Engineer: The target is an SRPBCC domain-containing protein from Cytophagales. Which site does our nanobody face?

Analyst: A surface of helices, strands and loops. All structures and effects here come from computation, not experiment.

Engineer: The target sequence is: MKTTDDIEKRTLTITRTFDVPRALAWDAWTQPEHIAKWWGPKGMKVSIRKHDFREGGEWEYSMPMPNGQEFMSFGKYSRIVKPELIETSANFVPMTEGVTIVATFADKGDKTDFVFKVIHPTEAYCKQQEDMGFFNGWGSVFEGLSKYLLTLV

The starting nanobody is: QVQLVESGGGLVQAGGSLRLSCAASGRTSRINRMGWFRQAPGKERESVAAILLIIGRTHYADSVKGRFTISRDNSKNTVYLQMNSLKPEDTAVYYCAATVPRKGNIFYYDVYWGQGTQVTVSS

In silico complex, binder last:
Amino acid sequence: MKTTDDIEKRTLTITRTFDVPRALAWDAWTQPEHIAKWWGPKGMKVSIRKHDFREGGEWEYSMPMPNGQEFMSFGKYSRIVKPELIETSANFVPMTEGVTIVATFADKGDKTDFVFKVIHPTEAYCKQQEDMGFFNGWGSVFEGLSKYLLTLV
Amino acid sequence: QVQLVESGGGLVQAGGSLRLSCAASGRTSRINRMGWFRQAPGKERESVAAILLIIGRTHYADSVKGRFTISRDNSKNTVYLQMNSLKPEDTAVYYCAATVPRKGNIFYYDVYWGQGTQVTVSS
Repeated sequence: MKTTDDIEKRTLTITRTFDVPRALAWDAWTQPEHIAKWWGPKGMKVSIRKHDFREGGEWEYSMPMPNGQEFMSFGKYSRIVKPELIETSANFVPMTEGVTIVATFADKGDKTDFVFKVIHPTEAYCKQQEDMGFFNGWGSVFEGLSKYLLTLV
Repeated sequence: QVQLVESGGGLVQAGGSLRLSCAASGRTSRINRMGWFRQAPGKERESVAAILLIIGRTHYADSVKGRFTISRDNSKNTVYLQMNSLKPEDTAVYYCAATVPRKGNIFYYDVYWGQGTQVTVSS
């Protein structure tokens, strides 16, 4: 499909298997008390400014960085299929703006197959974000999420 | 490794216009975002406008929406701030800033600053 091929050229994907049931992984992604624990570098205080978890609802988290800068994460949920799919617009100011996140959670019994797709507005932006360290940055976040999830079992 | 030079500041009557320029030099190819900040005496530095260079997306503080426009030249090494309908409250030192990713991690960056240009709006 031409539309599918175009989207693939501007999508960066991370996959992970979490050693927890899907319901727990879903809760960690959707409950603000959990999000505050894994969203961002260890030891940094994440502030949940908005968390309206419904289609059309807005989310906004802020995180002070060690260099005195502030990192702002925000977006609007466009599609929610509980407990398997979240789609949202997303911005991670000042580094990433105008992307769409599609997070999916597949049930594997006592494990969860997690797919994190970030669709960029253009192929050039997608390439630039990869070159800026998309995989290293988000990879570290999901290593932290994996560790956090294990504290919940 | 990035130098920023602002120009275009000055004294202007309320209701007037000014156009600020910020020219970037050095290792400019890795600049992700450029923007304008301002600081009035006794106040914290605040964001005014920003542009994400690759896709051209812009942002503005609520206090300047509809009056200020950020833009860039074709090279993406110079950004402009067109300031219309200026008010005394816009009086501040205006700083250009550029965000540059660091060490291949999308969440770590450096910010480079210009030396600032004074804008004074008299009533």

Numbering runs sequentially along each chain, with no antibody scheme. The first step gives the binder leucine in place of both Asn32 in CDR1 and Ile54 in CDR2, and valine in place of Thr99 in CDR3. What happens?

Analyst: It is predicted to improve binding and becomes the current lead. Leu32 gives up hydrogen bonds to the target's Gln128 and Pro94–Met95 backbone, and rests against Met95 and Met132. Leu54 adds target Ala124 to its contacts, while Val99 stays on target Pro94. Nonpolar side chains plausibly suit this methionine-rich surface, though no single change can take the credit.

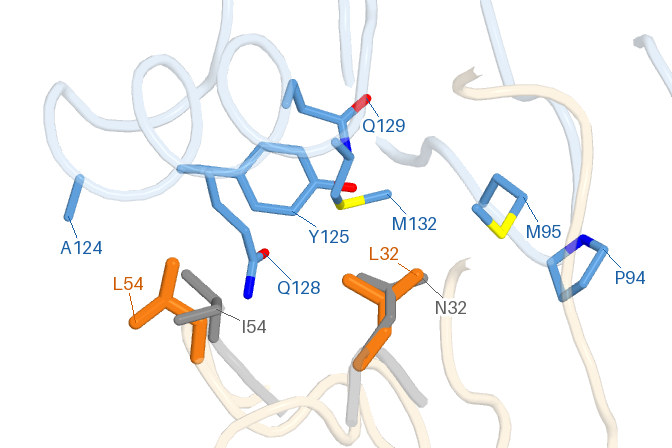
Leucine in place of Asn32 and Ile54 near target Met95, Tyr125 and Met132, with old side chains gray, new ones orange and target residues blue. These views use one predicted model apiece and draw its polar contacts as dashes; the description keeps to bonds found in a majority of the models.

Engineer: What about isoleucine in place of Leu52, in CDR2?

Analyst: Predicted binding is about the same, so leucine stays. Isoleucine keeps target Glu97 but loses Tyr125, while binder Ile55 reaches target Pro121, perhaps compensating.

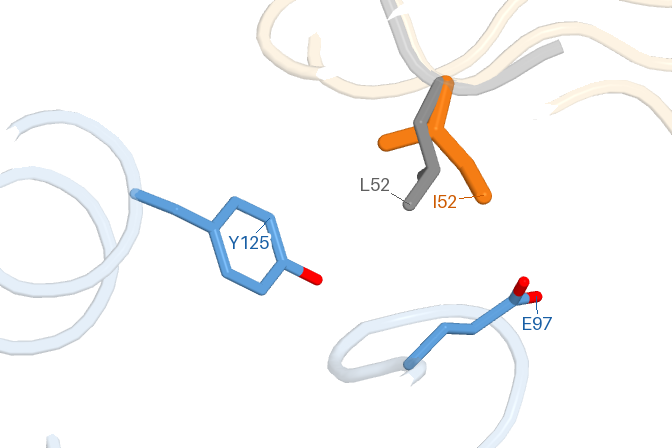
Isoleucine in place of Leu52, beside target Glu97 and Tyr125.

Engineer: And tyrosine in place of His59 in CDR2, with lysine in place of Val111 in CDR3?

Analyst: The pair is predicted to improve binding, and both join the current lead. Tyr59 lies against target Glu97 without histidine's hydrogen bond. The longer Lys111 settles on target Gln69, which valine only grazes. Binder Leu32 also gains target Gln128, while binder Leu54 loses target Tyr125. Either change could be responsible.

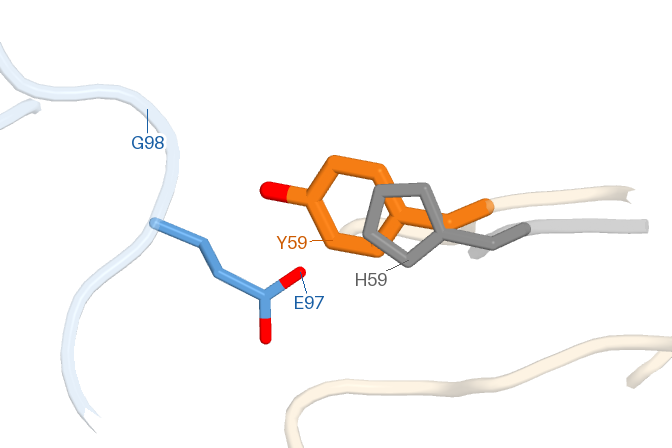
Tyrosine in place of His59, near target Glu97 and Gly98.

Engineer: Next come phenylalanine in place of Tyr59 and, in CDR3, tyrosine in place of Ile106 and proline in place of Tyr108.

Analyst: They are predicted to impair binding severely. Phe59 still meets target Glu97. Tyr106 hydrogen-bonds to target Thr96 and Gln129 but loses the backbone bond to Gly133, and binder Asn105 loses its own to target Met132. Pro108 makes no lasting contact, where tyrosine makes faint ones. A bulky ring or a rigid proline may distort the loop.

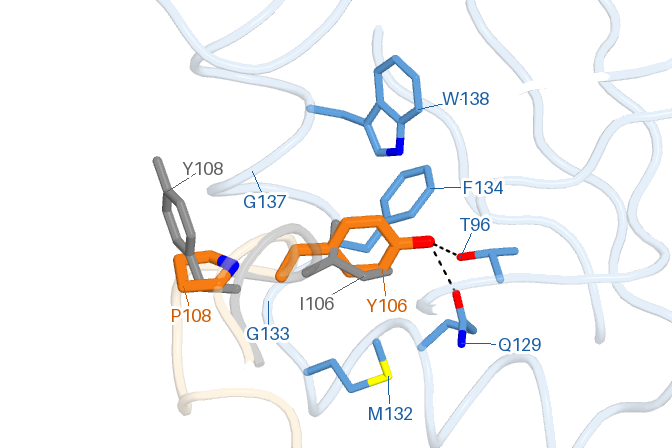
Tyrosine in place of Ile106 and proline in place of Tyr108, with target Thr96, Gln129, Met132 and Gly133.

Engineer: What does arginine in place of Tyr109, in CDR3, do alone?

Analyst: It greatly impairs predicted binding. Arginine keeps the contacts with target Pro94 and Met95, and even adds hydrogen bonds to Gln69 and the Glu70 backbone, although binder Pro101 leaves target Met95. Presumably a flexible, charged chain covers this nonpolar patch less well than a flat ring, and extra hydrogen bonds cannot make up for that.

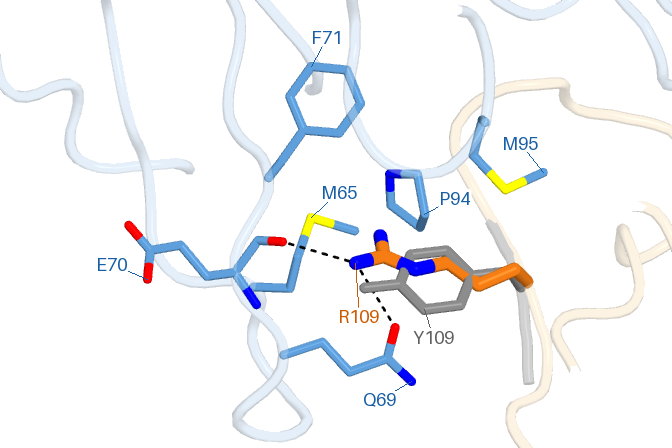
Arginine in place of Tyr109, among target Gln69, Glu70, Pro94 and Met95.

Engineer: Suppose CDR3 takes tyrosine in place of Pro101, leucine in place of Ile106 and tyrosine in place of Phe107.

Analyst: That is predicted to impair binding. Tyr101 hydrogen-bonds to target Asp131 but leaves Met95. Leu106 loses the backbone bonds to target Met132 and Gly133, and Tyr107 loses target Gly137, Trp138 and Val141. A hydroxyl may be costly to bury in that hydrophobic spot, but the three effects cannot be separated.

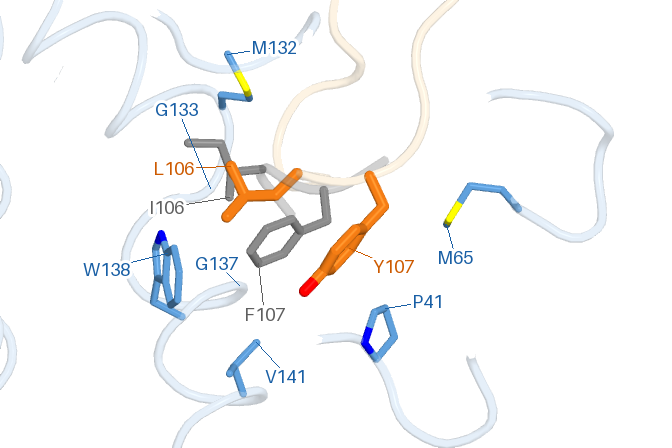
Leucine in place of Ile106 and tyrosine in place of Phe107, near target Met132, Gly133, Trp138 and Val141.

Engineer: How about threonine back in place of Val99, with aspartate in place of Pro101?

Analyst: Binding is predicted to be impaired. Threonine touches target Pro94 as valine does, but Asp101 holds only target Met132, where proline also reaches Met95. A charge probably sits poorly beside two methionines, and the loop may miss proline's stiffness.

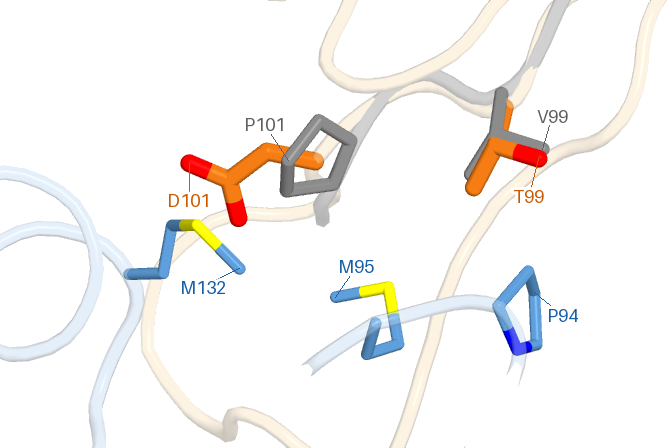
Aspartate in place of Pro101 and threonine in place of Val99, by target Pro94, Met95 and Met132.

Engineer: Then asparagine in place of Leu52, aspartate in place of Asn105 in CDR3, and phenylalanine in place of Tyr109?

Analyst: Predicted binding hardly moves, and the current lead stands. Asn52 swaps leucine's packing for a hydrogen bond to target Glu97. Asp105 retains the bond to target Met132, which involves only backbone atoms. Phe109 covers target Gln69, Phe71, Pro94 and Met95, suggesting that the ring matters more than tyrosine's hydroxyl.

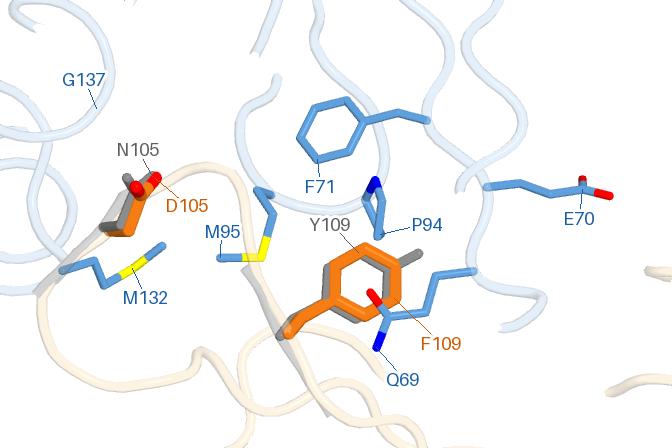
Phenylalanine in place of Tyr109 and aspartate in place of Asn105, with target Phe71, Pro94, Met95 and Met132.

Engineer: What follows from leucine in place of both Ile55, in CDR2, and Phe107?

Analyst: This step is predicted to impair binding. Leu55 keeps target Tyr125 and adds Pro121. Leu107 retains target Pro41 and Gly137 but loses Phe71, Trp138 and Val141. That loss is the likelier cause: leucine is hydrophobic too, but lacks the ring's breadth.

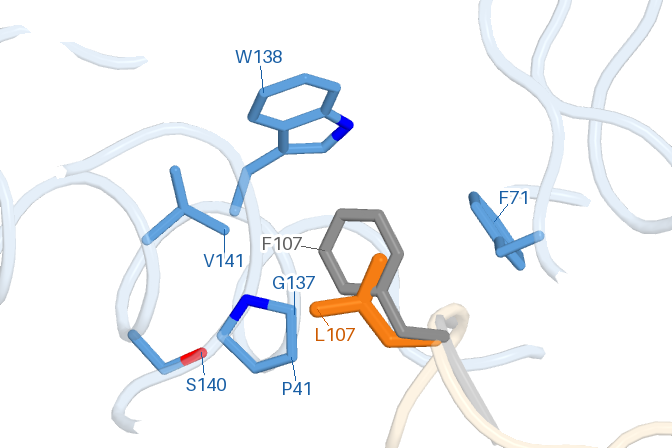
Leucine in place of Phe107, with target Pro41, Phe71, Trp138 and Val141.

Engineer: And lysine in place of Leu32, with threonine in place of Phe107?

Analyst: They are predicted to impair binding sharply. No reliable arrangement of the complex emerges, so the new contacts are unknown. In the current lead, Leu32 lies on target Met95 and Met132, and binder Phe107 meets target Phe71 and Trp138. Disturbing both hydrophobic contacts at once may be too much.

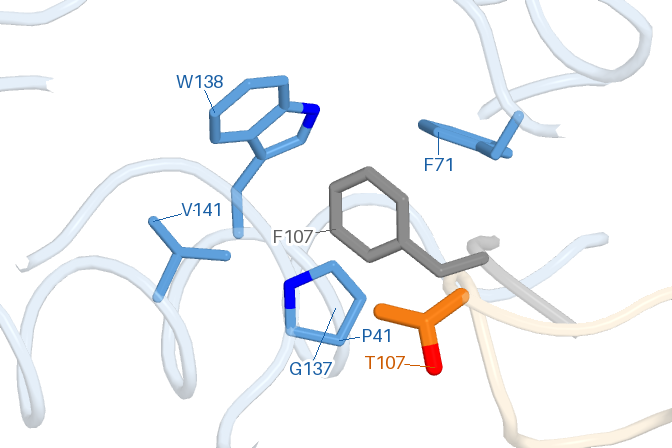
Threonine in place of Phe107, laid onto the earlier design's pose beside target Phe71, Trp138 and Val141.

Engineer: What if isoleucine in place of Val99 accompanies arginine in place of Tyr109?

Analyst: A large impairment of binding is predicted. Ile99 leaves target Pro94 and only brushes Met95. Arg109 lies against target Gln69, Pro94 and Met95, now without hydrogen bonds. Arginine alone is already very damaging in the predictions, so isoleucine's share is unclear.

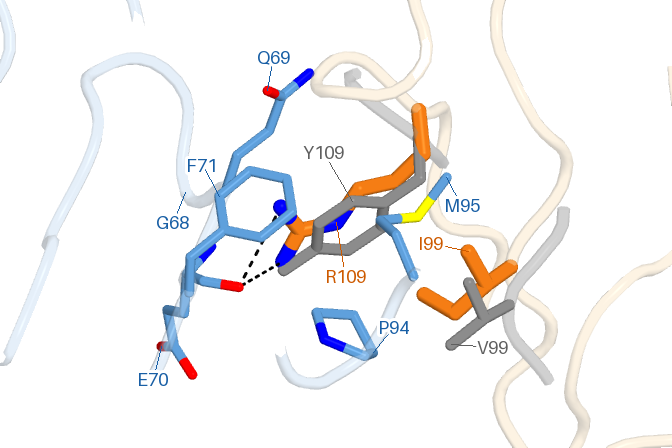
Arginine in place of Tyr109 and isoleucine in place of Val99, near target Gln69, Pro94 and Met95.

Engineer: How does aspartate in place of Ile55 fare?

Analyst: It is predicted to improve binding and enters the current lead. Isoleucine rests on target Tyr125, whereas aspartate scarcely reaches it. Binder Leu52 also leaves that ring, but binder Leu54 and Arg57 now lie against it, and Arg57 hydrogen-bonds to the backbone of target Glu97. The benefit seems indirect, with CDR2 settling differently around Tyr125.

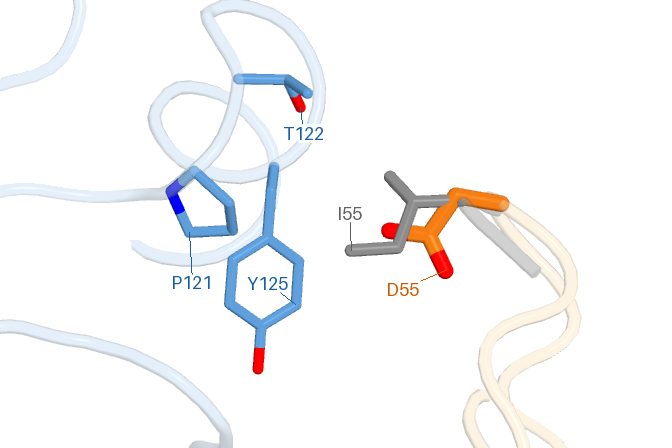
Aspartate in place of Ile55, beside target Pro121, Thr122 and Tyr125.

Engineer: Now take histidine in place of Phe107 and serine in place of Tyr109.

Analyst: Together they impair predicted binding. The more polar His107 keeps target Gly137 and Trp138 and gains Pro41, but loses Phe71 and Val141. In the current lead, Tyr109 spans target Gln69, Phe71, Pro94 and Met95, with hydrogen bonds to Gln69 and the Glu70 backbone; little serine keeps only Met95. Both changes uncover nonpolar surface, which may explain the result.

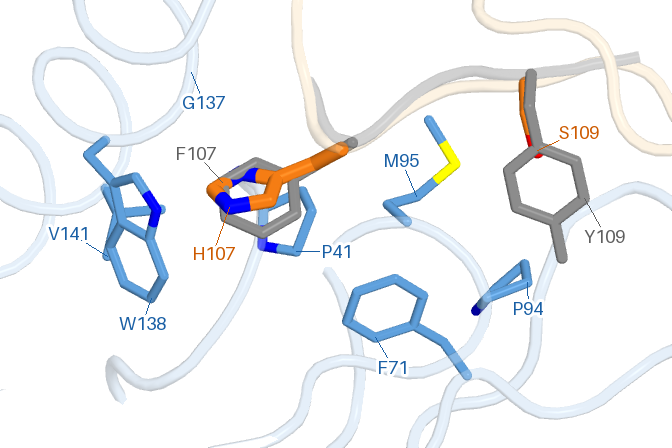
Histidine in place of Phe107 and serine in place of Tyr109, with target Phe71, Met95, Trp138 and Val141.

Engineer: What about lysine in place of Arg33 in CDR1, asparagine in place of Leu52 and aspartate in place of Ile106?

Analyst: This combination is predicted to impair binding heavily. Lys33 preserves the salt bridge to target Glu97 but loses Pro94, and binder Asn52 and Tyr59 both come off Glu97. Asp106 loses target Gln129 and Phe134, along with both backbone bonds. A carboxylate on that hydrophobic surface is a reasonable suspect, though it is not isolated here.

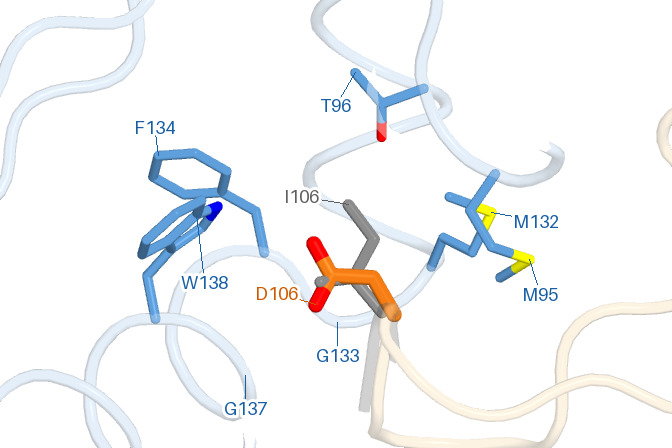
Aspartate in place of Ile106, near target Met132, Gly133 and Phe134.

Engineer: And threonine in place of Asn105, with leucine in place of Tyr109?

Analyst: The prediction is that they impair binding. Thr105 loses the backbone bond to target Met132 and merely skims the surface, perhaps because its branched side chain shifts the loop. Leu109 keeps target Phe71, Pro94 and Met95 but loses Gln69 and Glu70. Either loss could matter.

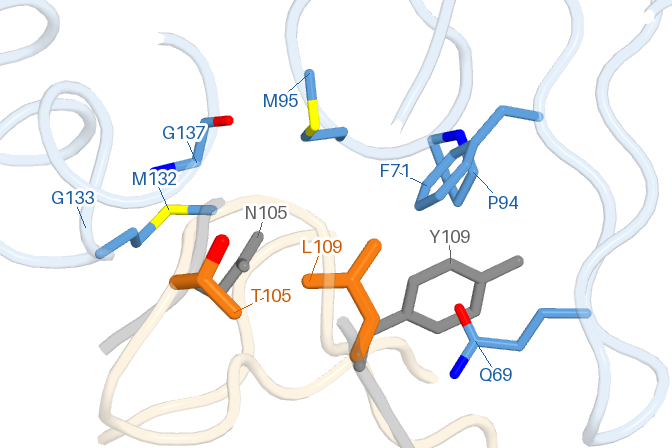
Leucine in place of Tyr109 and threonine in place of Asn105, by target Gln69, Phe71, Met95 and Met132.

Engineer: What comes of aspartate in place of Tyr59 and tryptophan in place of Tyr109?

Analyst: Predicted binding stays roughly level, so neither is kept. Asp59 has no stable contact, where tyrosine leans on target Glu97. Trp109 loses tyrosine's hydrogen bonds but covers the same patch and adds target Met65, again consistent with a preference for an aromatic ring.

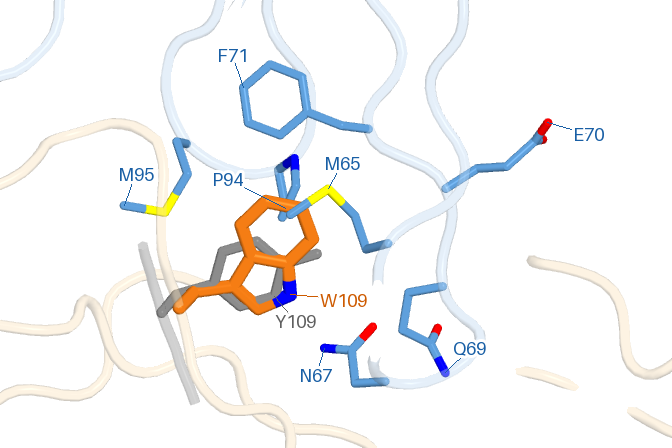
Tryptophan in place of Tyr109, among target Met65, Gln69, Phe71, Pro94 and Met95.

Engineer: Which design is best overall?

Analyst: The current lead, carrying Leu32, Leu54, Asp55, Tyr59, Val99 and Lys111. Together these are predicted to improve binding greatly over the start, and the interface is modelled with confidence. Its sequence is: QVQLVESGGGLVQAGGSLRLSCAASGRTSRILRMGWFRQAPGKERESVAAILLLDGRTYYADSVKGRFTISRDNSKNTVYLQMNSLKPEDTAVYYCAAVVPRKGNIFYYDKYWGQGTQVTVSS

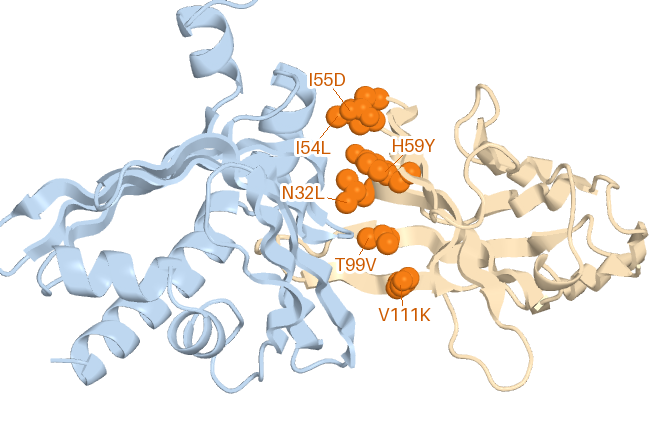
The whole final complex, with the target pale blue, the binder pale orange and side chains that differ from the start as orange spheres.

Engineer: So what does this target want from a binder?

Analyst: The predictions favor a hydrophobic CDR3 anchored through its backbone. Binder Phe107 meets target Phe71, Trp138 and Val141, Pro101 covers target Met95 and Met132, and Ile106 lies on target Phe134. The backbone of binder residues 104 to 106 bonds to target Asn136, Met132 and Gly133. Binder position 109 favors an aromatic ring over target Pro94 and Met95, with tyrosine, phenylalanine and tryptophan all appearing acceptable.

Around that core, the favored design has nonpolar side chains at binder positions 32, 54 and 99, Arg33 and Tyr59 against target Glu97, and aspartate at binder position 55, with its neighbors engaging target Tyr125.

The clearest thing to avoid in the binder is arginine at 109. Every step replacing Pro101, Ile106 or Phe107 is also predicted to impair binding, though always with several changes at once. Extra side-chain hydrogen bonds appear a poor trade for close nonpolar packing and backbone pairing in this loop.